The target was a HicB-like antitoxin domain-containing protein from Pseudonocardia, with the sequence: MTGHHHFEVVAWRADRRLTLYVPGIEASTTVDDPRAAEDAVRDLIADLTGVDPGEITCDIRLGRPWRSGI

The starting design was a 93-residue minibinder: GPLTEQQKKNAEDFIDNMMVYHLEKFRELGIKLSREELLEFFREKREKGIGALLQAFASQYGKGFDPEEVYKYAKKYFEEAMIEYVDLYLRLN

Here is the predicted structure of the unmutated complex.
């Protein structure tokens, strides 16, 4: 069940866009449409690491800032 | 030039989410760090963390923000938030 290239992703709304943060590579991007989030993150990771997009798995979770409640 | 209130909020949200992620990961993995070790962890991450914030701003605003002003604001907020989040985390865990 473990992928070769698994990345955790944290997502949250920033104004009218979705911010996507990838802690393992300390990189981020934004998208307008949440349905584009996985592809956008996969492309970001591939661009920065050189890993083939077909070998990337992502776990996208909503951010949980403690100031707005846990 | 001064940041908009929305830009300040977006910078704060980014830093908050980054810090919460790392602290929650330590809790999930059972990694026990002292107050000083947690502060040093975040001090070591500050520059790359703000770099990721600037990438998010470039993606969101294009040329519609002042990177030096975002950096200054983010650096100040990061240092204040780090102390608050580390102390809260240790009190709760």
């Amino acid at each position: 069940m473990t992928g070769h290239h698994h990345f955790e992703v944290v997502a949250w709304r920033a104004d009218r866009r979705l911010t996507l943060y990838v802690p393992g590579i300390e990189a981020s991007t934004t998208v307008d449409d949440p349905r584009a989030a996985e592809d956008a993150v996969r492309d970001l990771i591939a661009d920065l690491t050189g890993v083939d997009p077909g070998e990337i798995t992502c776990d996208i979770r909503l951010g949980r800032p403690w100031r707005s409640g846990i | 030039g001064p940041l908009t209130e929305q830009q300040k909020k977006n910078a704060e949200d980014f830093i908050d989410n980054m810090m919460v992620y790392h602290l929650e990961k330590f809790r999930e993995l059972g990694i026990k760090l002292s107050r000083e070790e947690l502060l040093e962890f975040f001090r070591e991450k500050r520059e790359k963390g703000i770099g990721a914030l600037l990438q998010a701003f470039a993606s969101q605003y294009g040329k519609g923000f002042d990177p030096e002003e975002v950096y200054k604001y983010a650096k100040k907020y990061f240092e204040e938030a780090m102390i608050e989040y580390v102390d809260l985390y240790l009190r709760l865990n």

The site combined a strand surface of the target, including E8, W12, Y21 and E26 to T30, with loop residues such as D15 and G63 to S68. Binder helices 1 and 2 lay against the strands, while helices 1 and 3 flanked target W66. All structures and outcomes were computed predictions, with nothing measured in a laboratory.

Every substitution was made in the binder. Each design was built from and compared with the best so far, called the baseline, and its substitutions were carried forward only where stated.

## Design 1

With N10M and Y21V, the predicted association with the target deteriorated. In helix 1, binder N10 had rested on target A14, while binder Y21 had hydrogen-bonded to target E8 and packed against V10 and P23. The variant could not be placed reliably. Valine lacks tyrosine's reach and hydroxyl, a plausible cost, although N10M may have contributed.

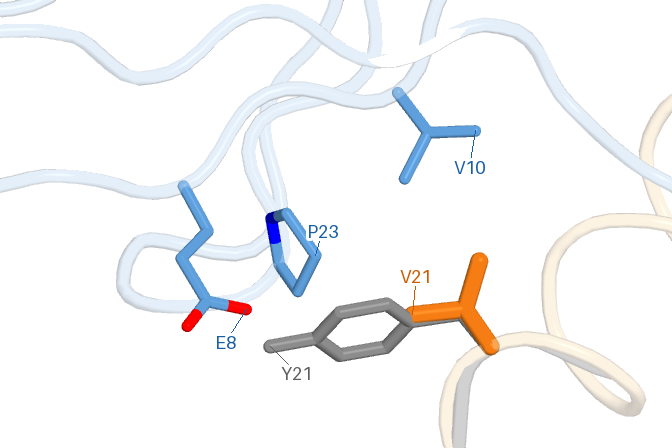
Y21V overlaid on the baseline pose, with the old side chain gray, the new one orange, and target E8, V10 and P23 blue. Here and below, any dashes link polar atoms that lie close in one sampled model; a bond that most other predictions lack is treated as absent in the text.

## Design 2

The binder with F14T and N17L was a weaker predicted hit than the baseline. Binder F14 had spread its ring across target W12, T19, Y21 and S28, with binder N17 also meeting W12 one turn along helix 1. No dependable arrangement emerged, perhaps because threonine covered too little of this aromatic patch.

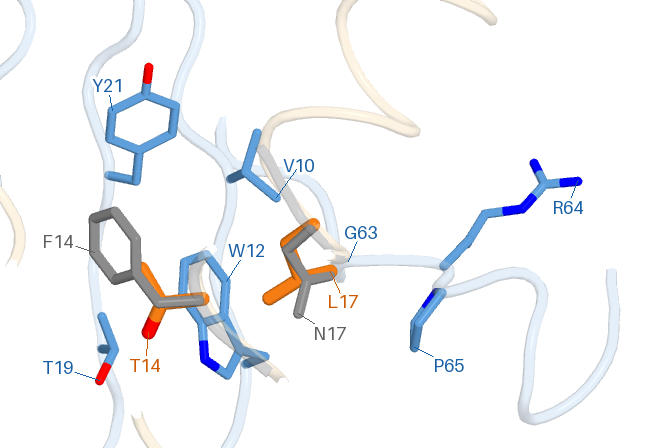
F14T and N17L on the baseline pose, near target W12, T19, Y21 and P65.

## Design 3

The computed effect of M18I, Q55M and E84D on binding was unfavorable. Binder M18 had touched target Y21, binder Q55 had hydrogen-bonded to the target S28 backbone, and binder E84 had paired with target R67. Methionine cannot replace that hydrogen bond and aspartate has a shorter reach, but the new geometry was too uncertain to identify a cause.

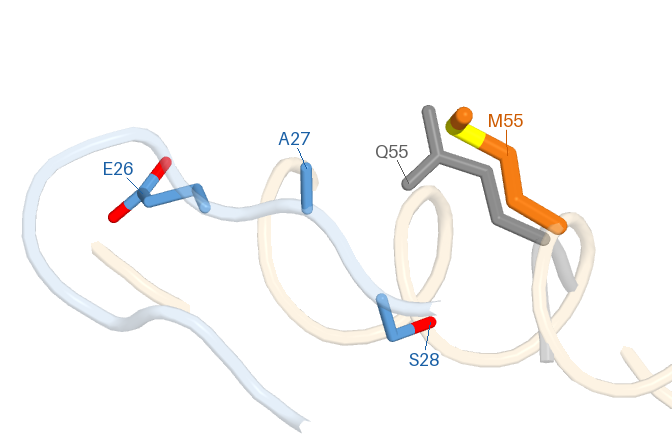
Q55M on the baseline pose, beside target E26, A27 and S28.

## Design 4

With D16T and Q55S, the modelled association weakened. Binder D16 had only grazed target P65 and R67, whereas Q55 in binder helix 2 had engaged target A27 and the S28 backbone. Serine may have been too short to reach that strand, though there was no trustworthy complex to confirm this.

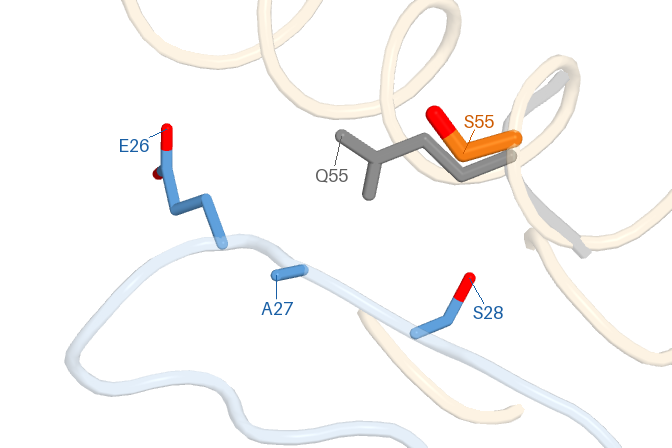
Q55S on the baseline pose, beside target E26, A27 and S28.

## Design 5

The binder with Q60L and Y89F was predicted to be comparable to the baseline. Binder position 60 gave up a hydrogen bond to the target A14 backbone and packed against target D15 and R17, while binder F89 still met target W66. Elsewhere, binder N10 gained a hydrogen bond to target D15, and binder E84 lost its salt bridge to target R67. These changes may have balanced out.

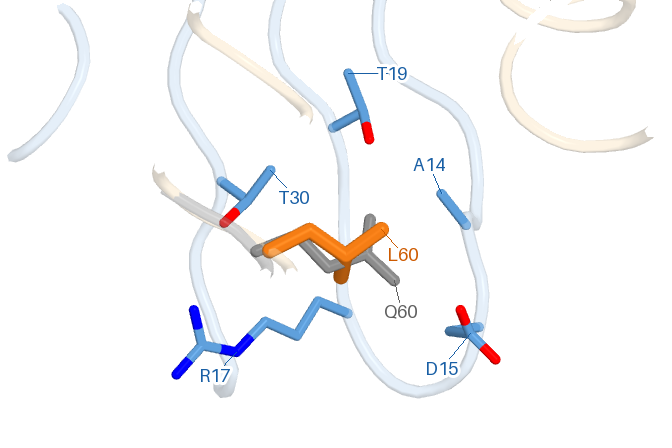
Q60L among target A14, D15 and R17.

## Design 6

For K25Q, A52L and L88F, the predicted effect on binding was unfavorable. Binder K25 had formed a salt bridge with target E8, binder A52 had fitted against target Y21 and A27, and binder L88 had touched target W66. Lost charge or added bulk could explain the decline, but the new contacts remained unresolved.

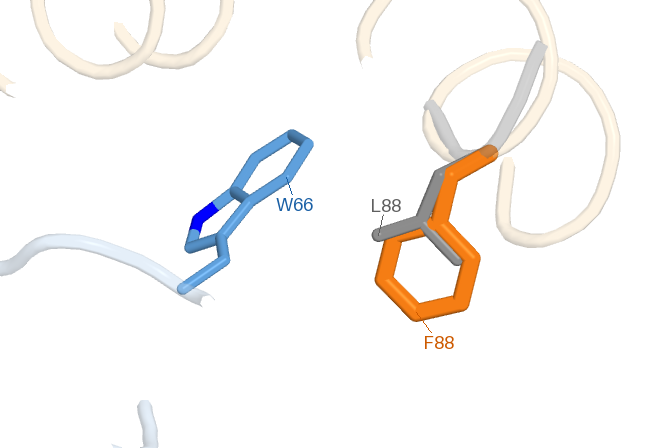
L88F on the baseline pose, next to target W66.

## Design 7

With V20A and Y89F, the predicted association improved greatly, and both substitutions entered the baseline. Binder V20 had touched target P65 and W66. Alanine kept only the W66 contact, and binder N17 now reached target P65, suggesting that a smaller side chain let the loop settle against helix 1. In binder helix 3, F89 preserved the packing on target W66. Y89F had brought no gain alongside Q60L, which pointed toward V20A without isolating it.

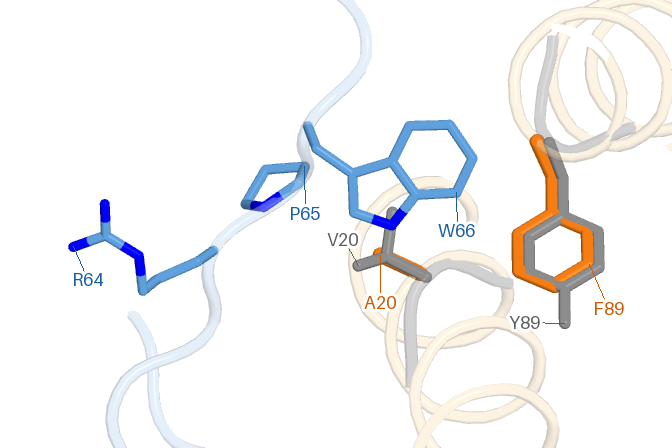
V20A and Y89F around target R64, P65 and W66.

## Design 8

The binder with D16I and K48Y was a far weaker predicted hit. In the new baseline, binder D16 formed a salt bridge with target R67, and binder K48 lay against target E26. The variant found no convincing placement, possibly because both substitutions removed charges complementary to the target.

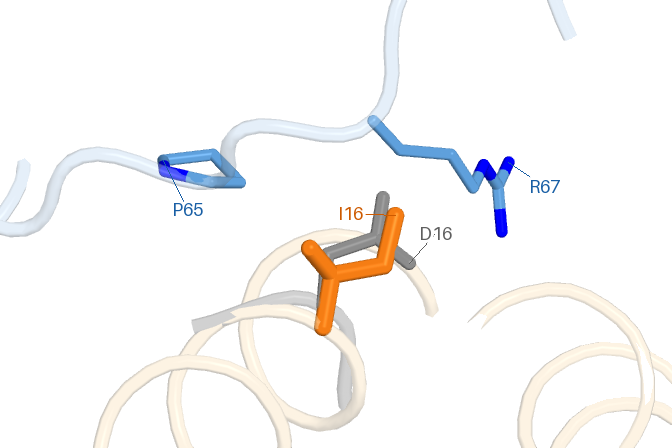
D16I on the baseline pose, near target P65 and R67.

## Design 9

The modelled effect of D16I, N17E and A20W on binding was strongly unfavorable. Binder position 16 lost its salt bridge to target R67, and W20 lay on target R64 instead of W66. Although binder E17 gained a hydrogen bond to the target R64 backbone, binder L23, E28 and Y77 lost interactions with target W66, R61 and R67, respectively. The bulky tryptophan may have displaced the loop.

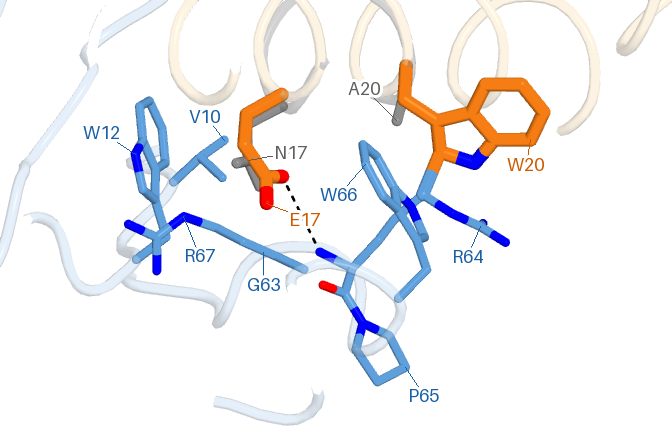
N17E and A20W with target W12 and G63 to R67.

## Design 10

With D13E, E28H and Q55T, the predicted association deteriorated sharply. Binder D13 had been peripheral, but E28 had paired with target R61, and Q55 had bonded to the target S28 backbone. Histidine lacks the negative charge and threonine the reach, so either loss could have mattered. The variant's position on the target was uncertain.

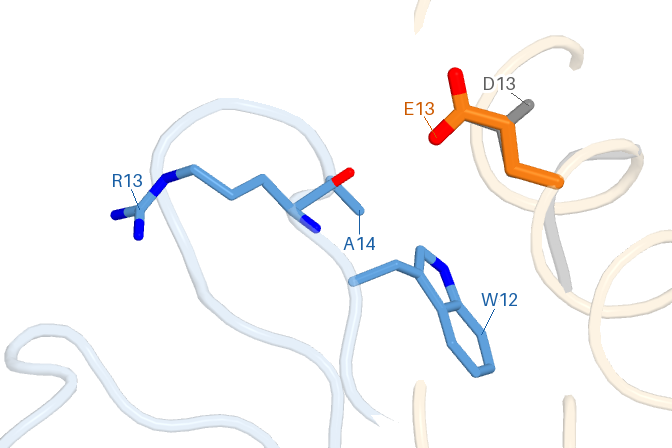
D13E on the baseline pose, near target W12, R13 and A14.

## Design 11

The binder with F14L, E24R and Y77R was a comparable hit in the prediction. Binder L14 retained only target W12 from the phenylalanine's patch, and binder R24 skimmed the target loop. At binder position 77, a hydrogen bond to target R67 gave way to neighboring positive charges. New hydrogen bonds from binder Q60 and Y61 to target D15 may have compensated.

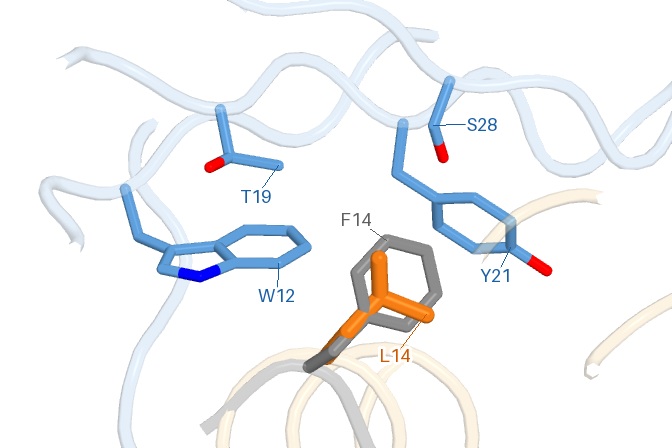
F14L against target W12, T19, Y21 and S28.

## Design 12

For N10L, H22W and A52L, the computed effect on binding was strongly unfavorable. Binder N10 and H22 had made only glancing contacts, whereas A52 had nestled against target Y21, E26 and A27, with a backbone hydrogen bond to S28. As in design 6, no reliable complex emerged, consistent with leucine crowding the strand, though A52L was never tested alone.

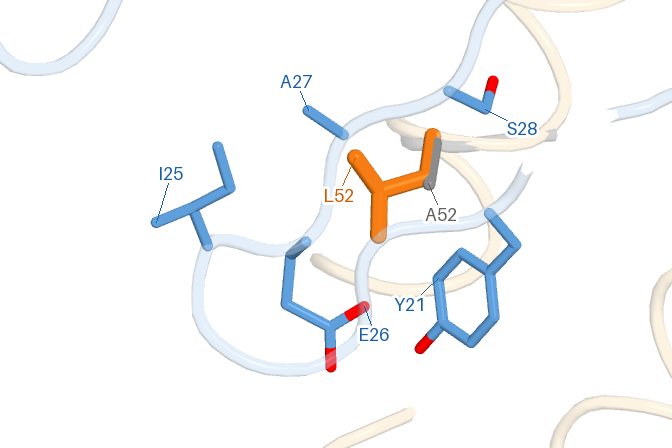
A52L on the baseline pose, against target Y21 and I25 to S28.

## Design 13

With D13T and F14G, the modelled association fell steeply. Binder D13 had merely brushed target W12 and R13, while F14 had covered the patch around target W12 and Y21. The new contacts could not be established, but glycine offers no side chain for packing and tends to destabilize helices, making it the likelier cause.

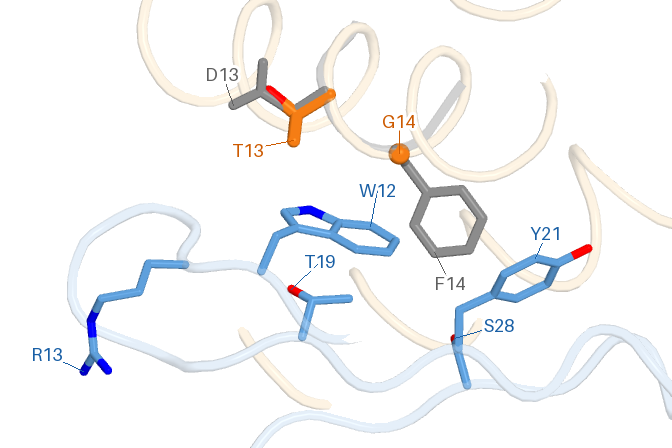
F14G and D13T on the baseline pose, near target W12, R13 and Y21.

## Design 14

The binder with Q6R and A20S roughly matched the baseline in predicted binding. Binder R6 stayed against target D15, and the small S20 touched target P65 and W66 while hydrogen-bonding to the W66 backbone. Binder N10 and Q60 gained hydrogen bonds to target D15, but binder D16 and Y77 lost their bonds to target R67, perhaps an even exchange.

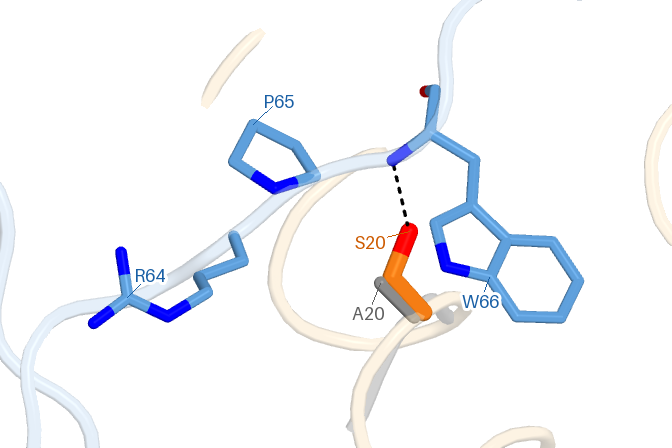
A20S beside target R64, P65 and W66.

## Design 15

The predicted effect of D13E, K25G and A52S on binding was strongly unfavorable. Binder D13 had made little contact, but glycine removed the binder lysine that paired with target E8, and serine put a hydroxyl where binder A52 had fitted against target Y21 and A27. Without a credible model of the complex, both remained possible explanations.

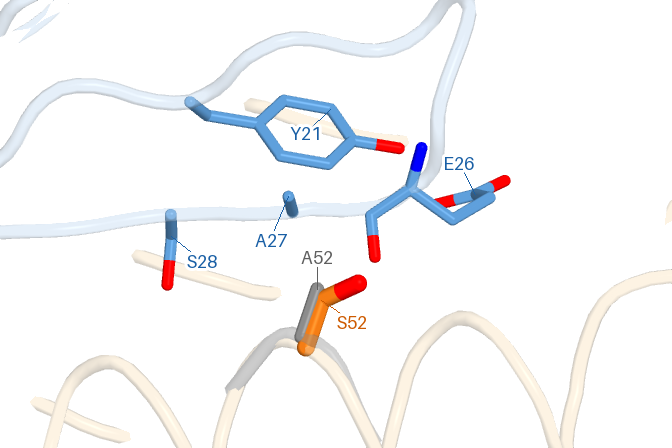
A52S on the baseline pose, against target Y21 and E26 to S28.

## Design 16

With Q6R, H22K and K48R, the predicted association improved greatly, and all three joined the baseline. Binder R6 formed a salt bridge with target D15. Where histidine had scarcely made contact, binder K22 hydrogen-bonded to target Y21 and paired with target E26. Binder R48 kept the packing on that glutamate, while binder K45 lost its bridge to it. Better pairing with the target's acids probably helped, although Q6R had given no gain alongside A20S.

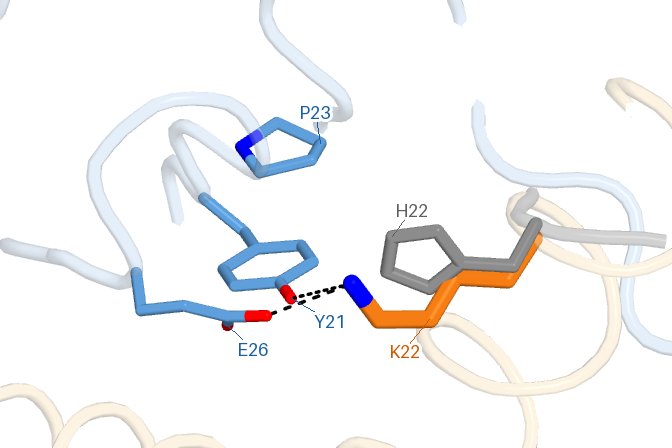
H22K with target Y21, P23 and E26.

## Design 17

The binder with Q7E, M18L and G49Y was a far weaker predicted hit. Binder E7 made no lasting contact, L18 still met target Y21, and Y49 only brushed target Y21 and E26. Binder K22, however, lost its bonds to both, and binder A52 lost touch with target E26, which now paired with binder K45 and R48. The tyrosine may have disturbed this closely fitted region.

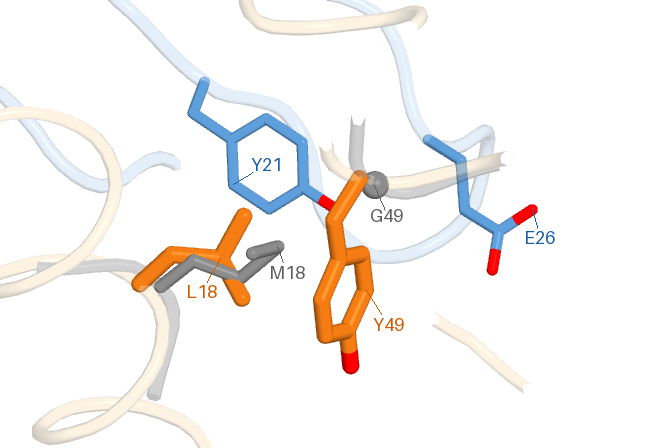
M18L and G49Y near target Y21 and E26.

## Design 18

For R6M and Q55D, the expected effect on binding was strongly unfavorable. Binder M6 touched target D15 but could not form a salt bridge. Binder D55 lost the hydrogen bond to the target S28 backbone and hardly reached the strand, plausibly because aspartate is shorter. Farther away, binder Y85 lost its hydrogen bond to the target W66 backbone.

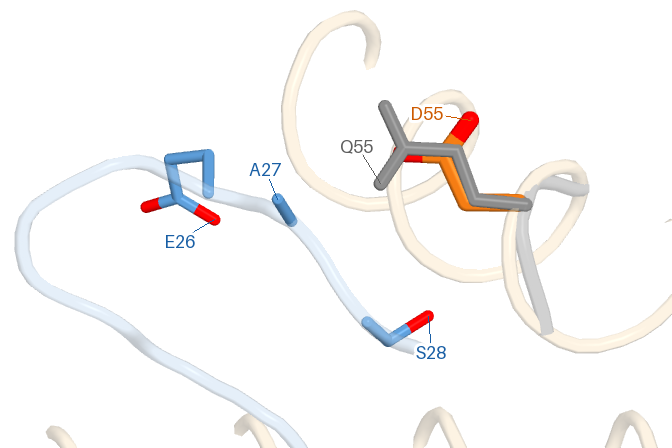
Q55D beside target E26, A27 and S28.

## Design 19

With M19L and L88V, the predicted association improved, and both substitutions were kept. Binder position 19 had no persistent target contact before or after, V88 touched target W66 more lightly than leucine had, and binder K22 lost its hydrogen bond to target Y21. These contacts did not explain the gain.

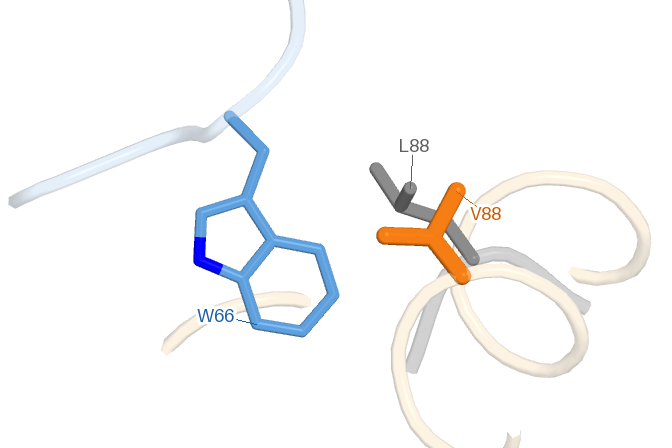
L88V next to target W66.

## The resulting binder

Design 19 was the best overall, with a confidently modelled interface and far better predicted binding than the start. It carried Q6R, M19L, V20A, H22K, K48R, L88V and Y89F: GPLTERQKKNAEDFIDNMLAYKLEKFRELGIKLSREELLEFFREKRERGIGALLQAFASQYGKGFDPEEVYKYAKKYFEEAMIEYVDVFLRLN

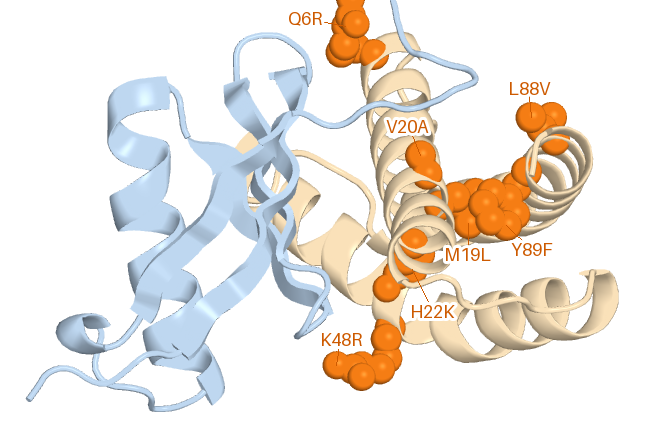
The final complex, with the target pale blue, the binder pale orange, and side chains that differ from the start as orange spheres.

On the strands, the predictions favored a large hydrophobic residue at binder position 14 against target W12, either phenylalanine or, in one combination, leucine. The best design also retained binder Y21 against target E8, V10 and P23, a compact A52, and Q55 reaching the target S28 backbone. Binder S59, never varied, bonded to target T29 and T30. Positive side chains at binder positions 6, 22, 25 and 48 complemented target D15, E26 and E8.

At the loop, the predictions favored a small residue at binder position 20, alanine or possibly serine, with binder L23, Y85 and F89 surrounding target W66 and binder D16 near target R67 and S68. They disfavored designs that added bulk at binder positions 20, 49 or 52, put small residues at 14 or 21, replaced Q55, or removed the charge at 16 or 25. Because substitutions always came in groups, each of these preferences remained an inference.